The starting design is a 117-residue nanobody set against a largely helical surface of a DUF7793 domain-containing protein from an unclassified Aequorivita. All structures and binding effects here are computed predictions, with no experimental measurements behind them.

Target sequence: MERVLETEFCKFWTDGDILYIIYKPIEYLDIDIAKNIVSSRLRFQQGRKQVIFCDTRGIMDSSKIARDYLALEGSILTQKIAIFDDRKFATVMLKYYLFRNVPIVPTAIFTNRDDAITFLRIN

Starting nanobody: QVQLVESGGGLVQSGDSLRLSCTASGRSISDDEVGWYRQAPGKRRELVADIIGDRAFDYADSVKGRFTISRDNTKDTVYLQMNSLKPEDTAVYYCNAVDPEELEDYWGKGTQVTVSS

Backbone model:
Amino acid sequence: MERVLETEFCKFWTDGDILYIIYKPIEYLDIDIAKNIVSSRLRFQQGRKQVIFCDTRGIMDSSKIARDYLALEGSILTQKIAIFDDRKFATVMLKYYLFRNVPIVPTAIFTNRDDAITFLRIN
Amino acid sequence: QVQLVESGGGLVQSGDSLRLSCTASGRSISDDEVGWYRQAPGKRRELVADIIGDRAFDYADSVKGRFTISRDNTKDTVYLQMNSLKPEDTAVYYCNAVDPEELEDYWGKGTQVTVSS
């Protein structure tokens, strides 16, 4: 039976080697929320390094320090990250962010869920 | 090829205001992410404020509430309104534009802002 963890901010589950993270509605993602999310993910992973499917559509706004925290501290125990977001402003912002903040692990932005999953399965 | 020209810098006193302008030529930057950065002597270049589309997005904590970034695409110009200037705002201010299609950035040559106490 697949484990599911639901917190105030996210829903987590695993299917095979993919860890799914779905952001709930968050009006403003500050540093405290970012720390909570990373802590919850690490606890859920129980030391297992995984590829990440991350649905960011629930995030309406965020602070720079929170984004930087997620990019650096949020890469712990990750192998590859697919960010799914089909909102135009979000995809544009994420492209600029990744341009300026080169990810530690392979990371890409997708507007199509199947393309994101394919990316995570490619060696 | 885009060229960015900053203007509006100068020597002012603590508490004064200045408005910096970054004007593009060669191509439109209306779709670019545009940011103002600053570099004080002996320090790293830091983001001051940026704008994506018509939306001001990030401000450095040290300038929040005092500085405002805005854009006038009819003039291919991005502004930085700097109010309540402090001596620690002294720096060369640079404009940077990122082409969203090519993921390449372009820098202006900078404009000096000096704030005396």
């Amino acid at each position: 039976m697949e484990r599911v963890l639901e917190t105030e901010f996210c829903k987590f589950w695993t299917d095979g080697d993919i860890l799914y993270i779905i952001y709930k509605p968050i009006e403003y993602l500050d540093i405290d929320i970012a720390k909570n999310i990373v802590s919850s993910r690490l606890r859920f992973q129980q030391g297992r390094k995984q590829v990440i499917f991350c649905d960011t559509r629930g995030i309406m706004d965020s602070s720079k320090i929170a984004r930087d925290y997620l990019a650096l501290e949020g890469s712990i125990l990750t192998q590859k990250i697919a960010i799914f977001d089909d909102r135009k402003f979000a995809t544009v912002m994420l492209k600029y962010y990744l341009f300026r903040n080169v990810p530690i692990v392979p990371t890409a932005i997708f507007t199509n869920r199947d393309d994101a999953i394919t990316f995570l399965r490619i060696n | 090829q885009v060229q960015l020209v900053e203007s509006g810098g100068g020597l002012v006193q603590s508490g004064d205001s200045l408005r910096l302008s970054c004007t593009a030529s060669g191509r439109s930057i209306s779709d670019d992410e545009v940011g103002w950065y600053r570099q004080a002597p002996g320090k790293r270049r830091e983001l001051v404020a940026d704008i994506i589309g018509d939306r001001a997005f990030d401000y450095a904590d040290s300038v929040k509430g005092r500085f405002t970034i805005s854009r006038d695409n009819t003039k291919d110009t991005v502004y930085l309104q700097m109010n309540s200037l402090k001596p620690e705002d002294t720096a060369v201010y640079y404009c940077n534009a990122v082409d969203p299609e090519e993921l390449e950035d372009y820098w202006g040559k900078g404009t000096q802002v000096t704030v005396s106490s």

Numbering runs sequentially along each chain rather than by an antibody scheme. The binder's CDR1 and CDR3 gather around target Tyr96, Phe99 and Arg100, while CDR2 covers target Phe89 and Met93 and reaches Lys64 and Arg67. From the framework, Tyr37 hydrogen-bonds to target Arg100 and Leu47 rests against target Lys64.

Each candidate is built on, and compared with, the best design so far, called the template. Substituted residues always belong to the binder.

## Candidate 1

Ile52Thr and Phe57Arg alter CDR2 residues that cover target Phe89 and Met93, while Leu103Tyr alters a CDR3 contact with Phe99. Next to the template, this variant is predicted to bind worse. No reliable pose emerges, but a more polar CDR2 probably suits that hydrophobic patch poorly.

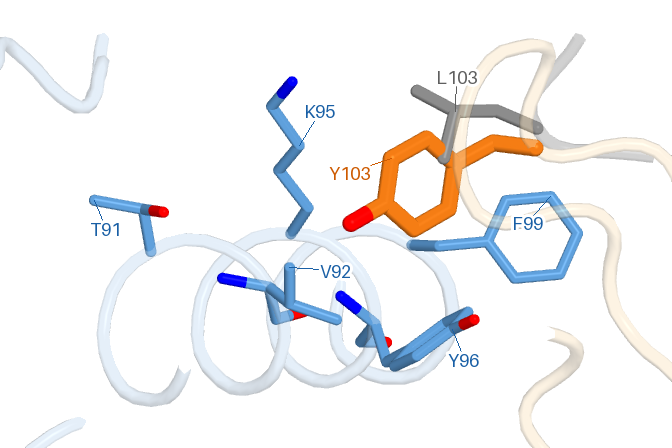
Leu103Tyr overlaid on the template's pose near target Tyr96 and Phe99, with the old side chain gray, the new orange and target residues blue. Only one of the repeated predictions is pictured each time, with dashes for its possible hydrogen bonds; the description keeps to bonds found in a majority of the models.

## Candidate 2

Asp31Arg changes a CDR1 residue with a backbone hydrogen bond to target Tyr96, and Asp105Ile changes a CDR3 contact with Phe99. In predicted binding, this is a large step backward. The pose is uncertain, though a more positive binder may be unwelcome near target Arg100.

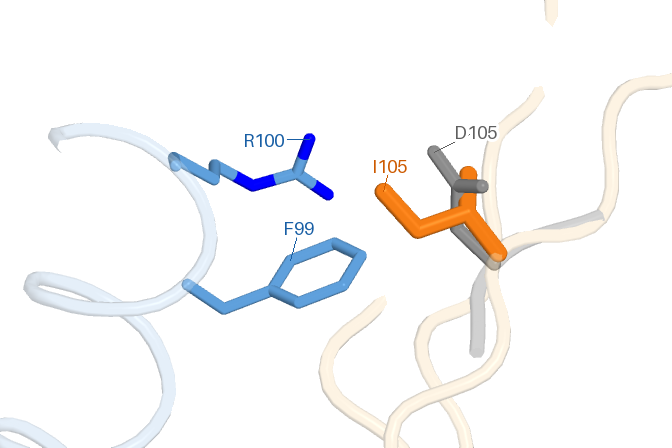
Asp105Ile overlaid on the template's pose beside target Phe99 and Arg100.

## Candidate 3

Glu33Lys replaces CDR1's salt-bridge partner for target Arg100. In CDR3, Val98Pro changes a contact with Tyr96 and Phe99, and Glu104Asp a residue grazing Phe99. The binder is likely much looser than the template. No dependable pose results, but repulsion between lysine and target Arg100 is a plausible cause.

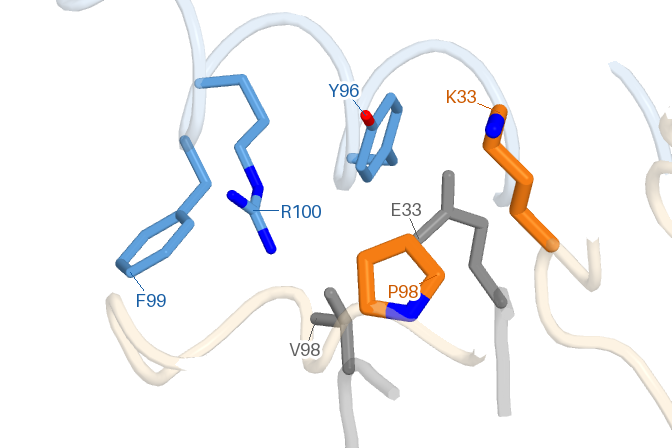
Glu33Lys and Val98Pro near target Tyr96, Phe99 and Arg100.

## Candidate 4

Phe57Met replaces a ring lying on target Arg67, Phe89 and Met93, Asp58Tyr replaces the CDR2 acid paired with Arg67, and Glu104Tyr alters the interface's edge. The variant is expected to lose much affinity. Its placement is unresolved, although tyrosine cannot sustain the salt bridge, which may matter.

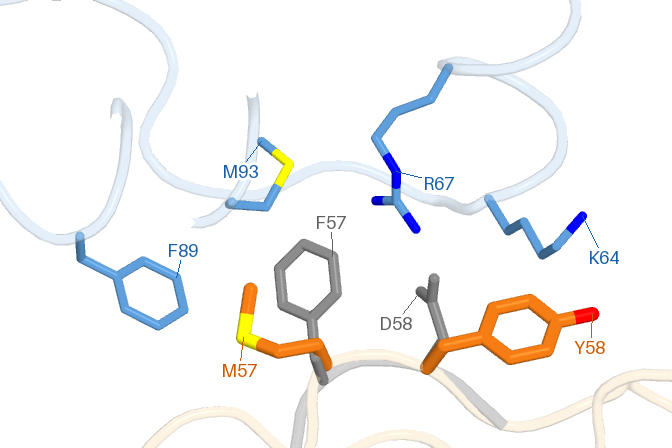
Phe57Met and Asp58Tyr overlaid on the template's pose near target Arg67 and Met93.

## Candidate 5

Val98Ile and Pro100Met enlarge two CDR3 residues that touch target Tyr96. Carrying both, the binder is predicted to be about as strong as the template, which stays. Ile98 additionally reaches target Arg100, Met100 reaches Lys95, and binder Asp50 hydrogen-bonds to Tyr96. CDR1, however, loses its backbone hydrogen bonds and salt bridge, so gains and losses may cancel.

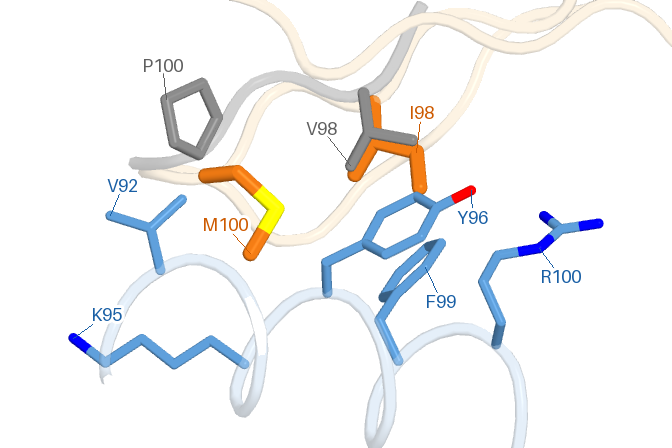
Val98Ile and Pro100Met beside target Lys95, Tyr96 and Arg100.

## Candidate 6

Asp58Gln neutralizes the partner of target Arg67, and Asn96Tyr replaces a CDR3 residue hydrogen-bonded to Arg100. For modelled binding, the pair is strongly detrimental. No convincing pose remains, perhaps because polar anchors to both target arginines are disturbed together.

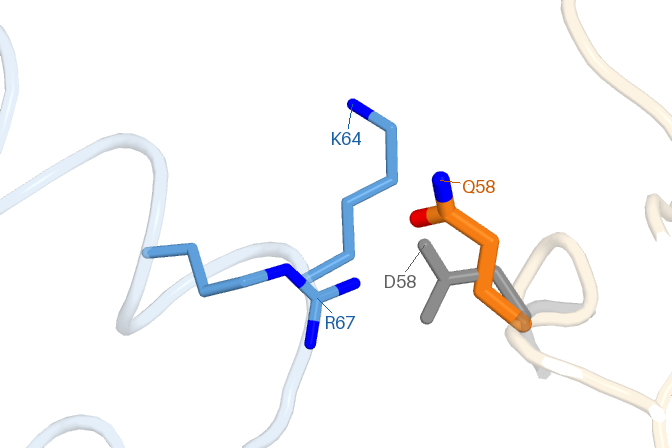
Asp58Gln overlaid on the template's pose near target Lys64 and Arg67.

## Candidate 7

Arg55Ile and Phe57Ile change two CDR2 contacts with target Phe89, while Asn96Gln lengthens a partner of Arg100. This variant is predicted to bind far worse than the template. The pose is unreliable. Branched side chains may cover the patch less well, or glutamine may overshoot asparagine's hydrogen bond.

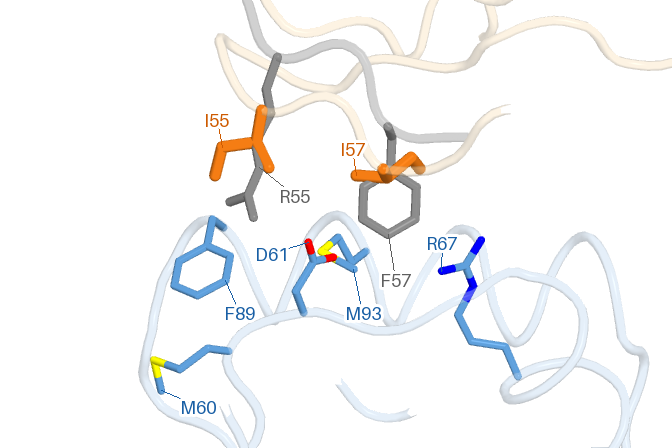
Phe57Ile and Arg55Ile near target Asp61, Phe89 and Met93.

## Candidate 8

Asp31Glu lengthens a residue beside target Tyr96, Ile52Arg replaces a contact with Phe89, Met93 and Tyr96, and Asn96Gly removes a side chain bonded to Arg100. In computed binding, this is a major setback. With no settled pose, a charge in the hydrophobic patch and the missing hydrogen bond are both suspects.

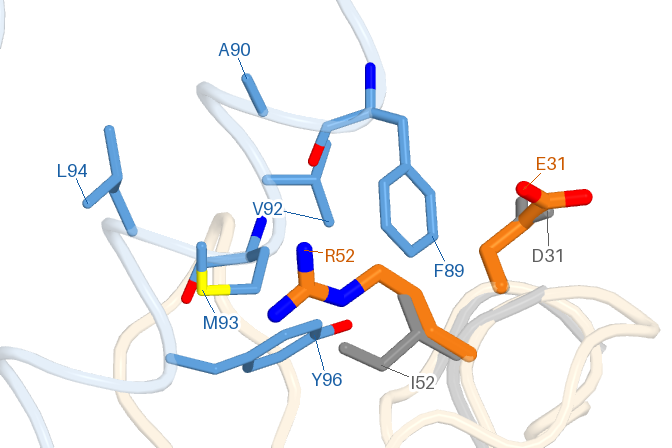
Ile52Arg and Asp31Glu overlaid on the template's pose near target Phe89, Met93 and Tyr96.

## Candidate 9

Ile52Glu puts an acid where isoleucine meets target Phe89, Met93 and Tyr96, and Glu104Phe changes a residue skimming Phe99. The binder is likely far looser than the template. It cannot be placed confidently, but burying either charge at binder position 52 probably costs too much lost hydration.

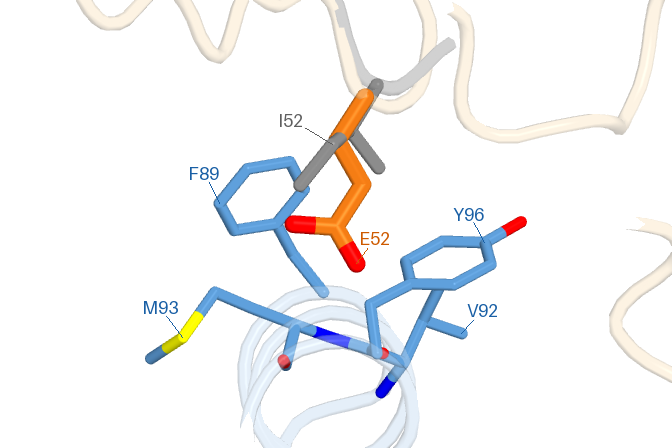
Ile52Glu overlaid on the template's pose among target Phe89, Met93 and Tyr96.

## Candidate 10

Asp31Asn and Asp105Ser neutralize acids touching target Tyr96 and Phe99, respectively. The variant is expected to lose affinity. Its pose is undetermined, though less negative charge may weaken attraction to this basic surface.

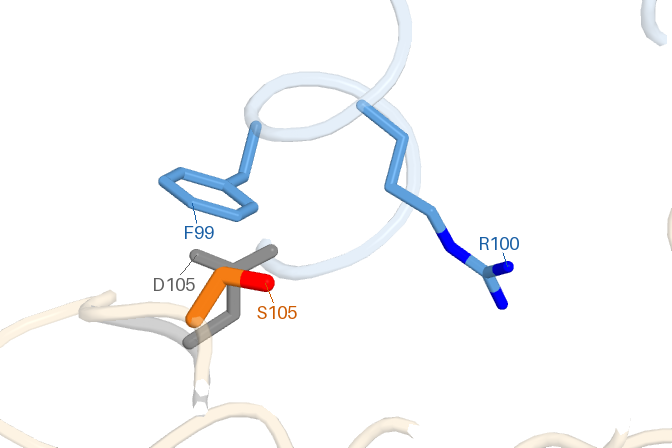
Asp105Ser beside target Phe99 and Arg100.

## Candidate 11

Asp50Gln changes a CDR2 residue without steady target contact, and Asp105Glu lengthens the acid against Phe99. Carrying both, the binder is probably stronger, and it becomes the template. Glu105 keeps the Phe99 contact and adds a salt bridge to target Arg100, while Gln50 just brushes Arg67 and Arg100. Binder Tyr37 loses its hydrogen bond, and Phe57 and Pro100 lose some packing. The longer acid's reach may explain the gain, although neither substitution is tested alone.

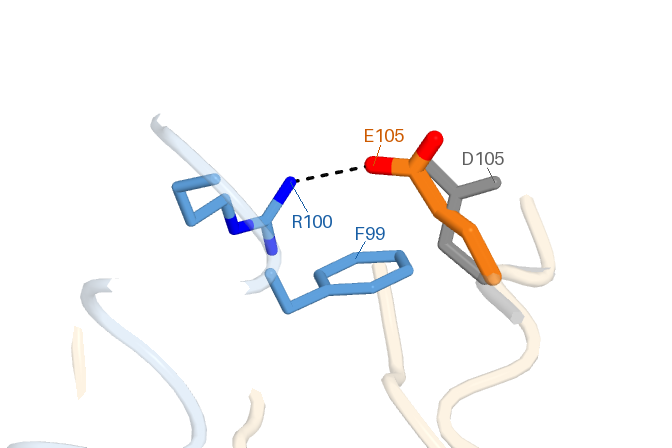
Asp105Glu beside target Phe99 and Arg100, with the old binder overlaid on the new pose.

## Candidate 12

Ile52Thr alters the hydrophobic CDR2 contact, Asp58Glu lengthens the acid engaging target Lys64 and Arg67, and Pro100Thr changes a residue grazing Lys95 and Tyr96. For predicted binding, the combination is highly detrimental. No trustworthy pose appears. Threonine may cover target Met93 poorly, and binder position 58 may require aspartate's exact length.

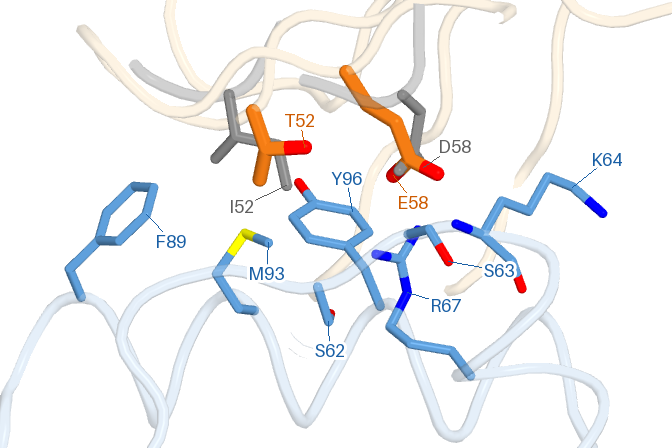
Asp58Glu and Ile52Thr overlaid on the template's pose near target Lys64, Arg67 and Met93.

## Candidate 13

Pro100Ile changes the CDR3 residue grazing target Lys95 and Tyr96, and Glu101Asp shortens one without steady contact. The variant is predicted to bind about as well as the template, which is retained. Ile100 packs against target Lys95, Tyr96 and Phe99, while Asp101 stays free. Binder Tyr37 and Gln50 gain hydrogen bonds, but Glu33 loses its backbone bond and salt bridge, suggesting another even trade.

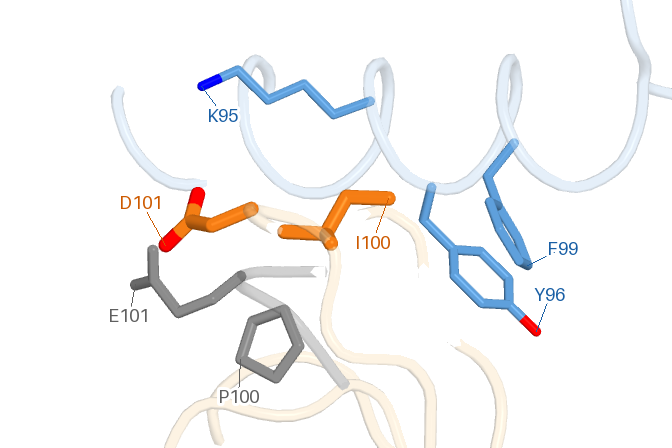
Pro100Ile and Glu101Asp near target Lys95, Tyr96 and Phe99.

## Candidate 14

Asp31Asn neutralizes a residue now only brushing target Tyr96, and Leu103Gln replaces a contact with Tyr96 and Phe99. In modelled binding, this is a step backward. No firm pose explains it, but Asp31Asn also appears in candidate 10, hinting that this charge matters.

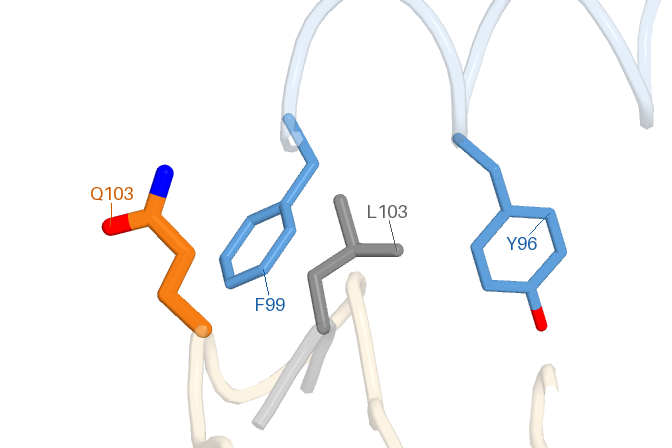
Leu103Gln beside target Tyr96 and Phe99.

## Candidate 15

Phe57Tyr adds a hydroxyl to the ring on target Met93, while Asn96Met and Glu105Thr replace two partners of Arg100. The binder is likely much looser than the template. The pose is doubtful, but losing both a hydrogen bond and a salt bridge to that arginine is a reasonable explanation.

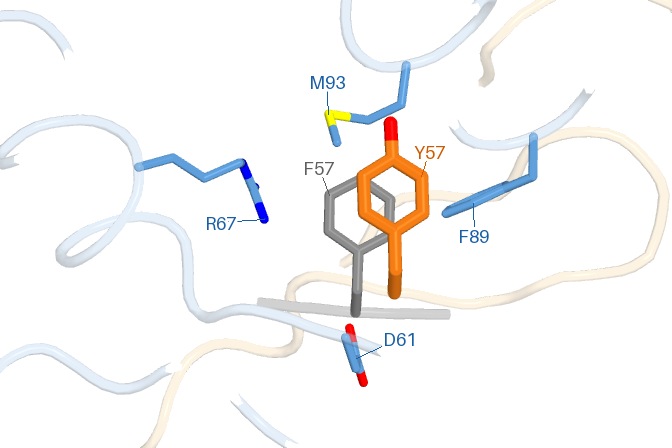
Phe57Tyr near target Arg67, Phe89 and Met93.

## Candidate 16

Ile52Arg replaces the contact with target Phe89, Met93 and Tyr96, and Asp99Glu lengthens a CDR3 residue skimming Tyr96. The variant is expected to lose considerable affinity. No credible pose forms, and, as in candidate 8, arginine probably fits the nonpolar patch badly.

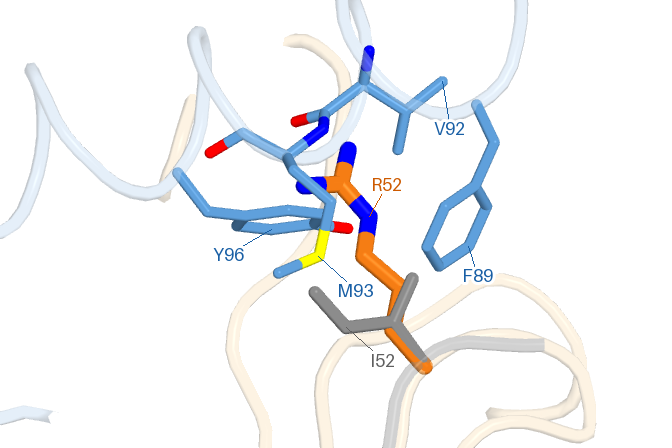
Ile52Arg overlaid on the template's pose among target Phe89, Met93 and Tyr96.

## Candidate 17

Val98Pro and Leu103Gln change two CDR3 contacts with target Tyr96 and Phe99, and valine also makes a backbone hydrogen bond to Tyr96. Carrying both, the binder is probably stronger, and it becomes the template. Pro98 loses that bond but packs against both rings and target Arg100, while Gln103 keeps only Phe99. Binder Asp32 now hydrogen-bonds to Tyr96 and Pro100 packs more closely, although Ile52 leaves Tyr96. The loop may simply settle better. Both substitutions appeared in earlier losses, so a failed combination need not condemn each member.

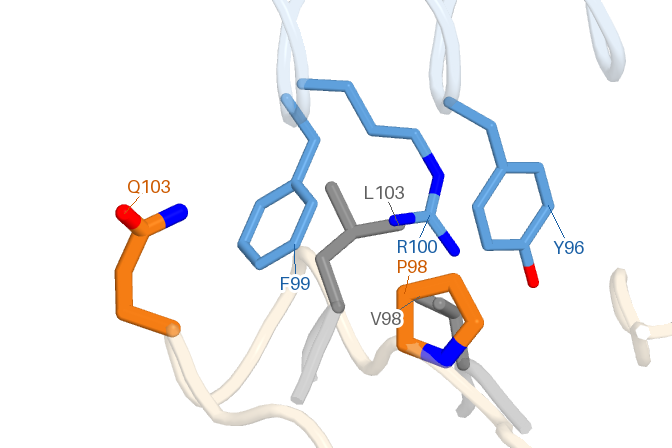
Val98Pro and Leu103Gln beside target Tyr96, Phe99 and Arg100.

## Candidate 18

Glu33Ala trims the residue bonded to target Tyr96 and Arg100. Pro98Val and Pro100Ile replace prolines that together touch target Lys95, Tyr96, Phe99 and Arg100. For predicted binding, the set is strongly beneficial, and it becomes the template. Ala33, Val98 and Ile100 all pack against target Tyr96. The salt bridge from position 33 and Asp32's hydrogen bond disappear, but binder Gln50 now bonds to Tyr96 and Tyr37 to Arg100. Alanine may let the target's ring nestle among nonpolar neighbors, though no substitution can be credited separately.

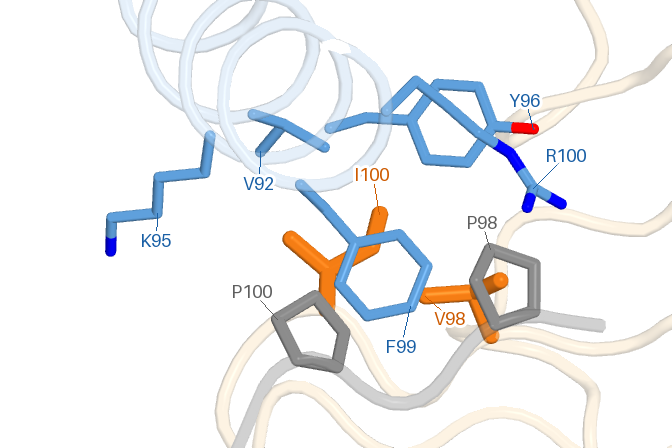
Pro98Val and Pro100Ile near target Lys95, Tyr96 and Phe99.

## What the predictions favor

Candidate 18 is the best design overall, with a confidently modelled interface and predicted binding far better than the start. It carries Glu33Ala, Asp50Gln, Pro100Ile, Leu103Gln and Asp105Glu.

Final nanobody: QVQLVESGGGLVQSGDSLRLSCTASGRSISDDAVGWYRQAPGKRRELVAQIIGDRAFDYADSVKGRFTISRDNTKDTVYLQMNSLKPEDTAVYYCNAVDIEEQEEYWGKGTQVTVSS

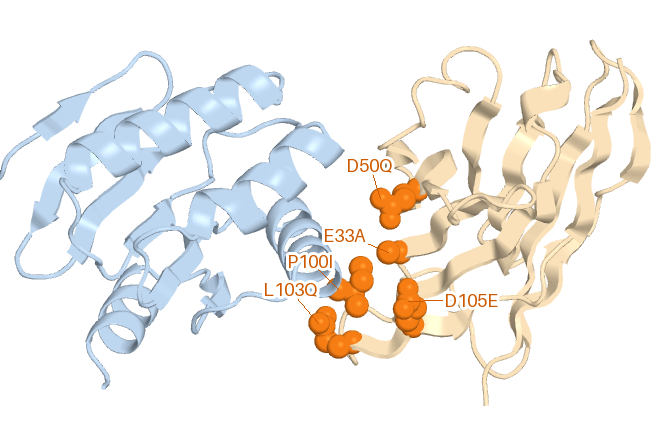
The final complex, with the target pale blue, the binder pale orange and side chains differing from the start as orange spheres.

The predictions favor surrounding target Tyr96 with nonpolar side chains, here Ala33, Ile52, Phe57, Val98 and Ile100, plus a hydrogen bond from Gln50. Ile52 and Phe57 also cover target Met93, while Val98, Gln103 and Glu105 rest on target Phe99.

The target's charged residues call for complementary partners of the right reach: Tyr37, Asn96 and Glu105 for Arg100, Asp58 for Arg67, Glu101 for Lys95, and Arg55 for Asp61.

The predictions disfavor polar or charged residues at binder position 52, lysine at 33, and loss of the acid at 105. Every candidate replacing binder Asp31, Phe57, Asp58 or Asn96 also fares worse. Because substitutions always come in groups, these preferences remain inferences.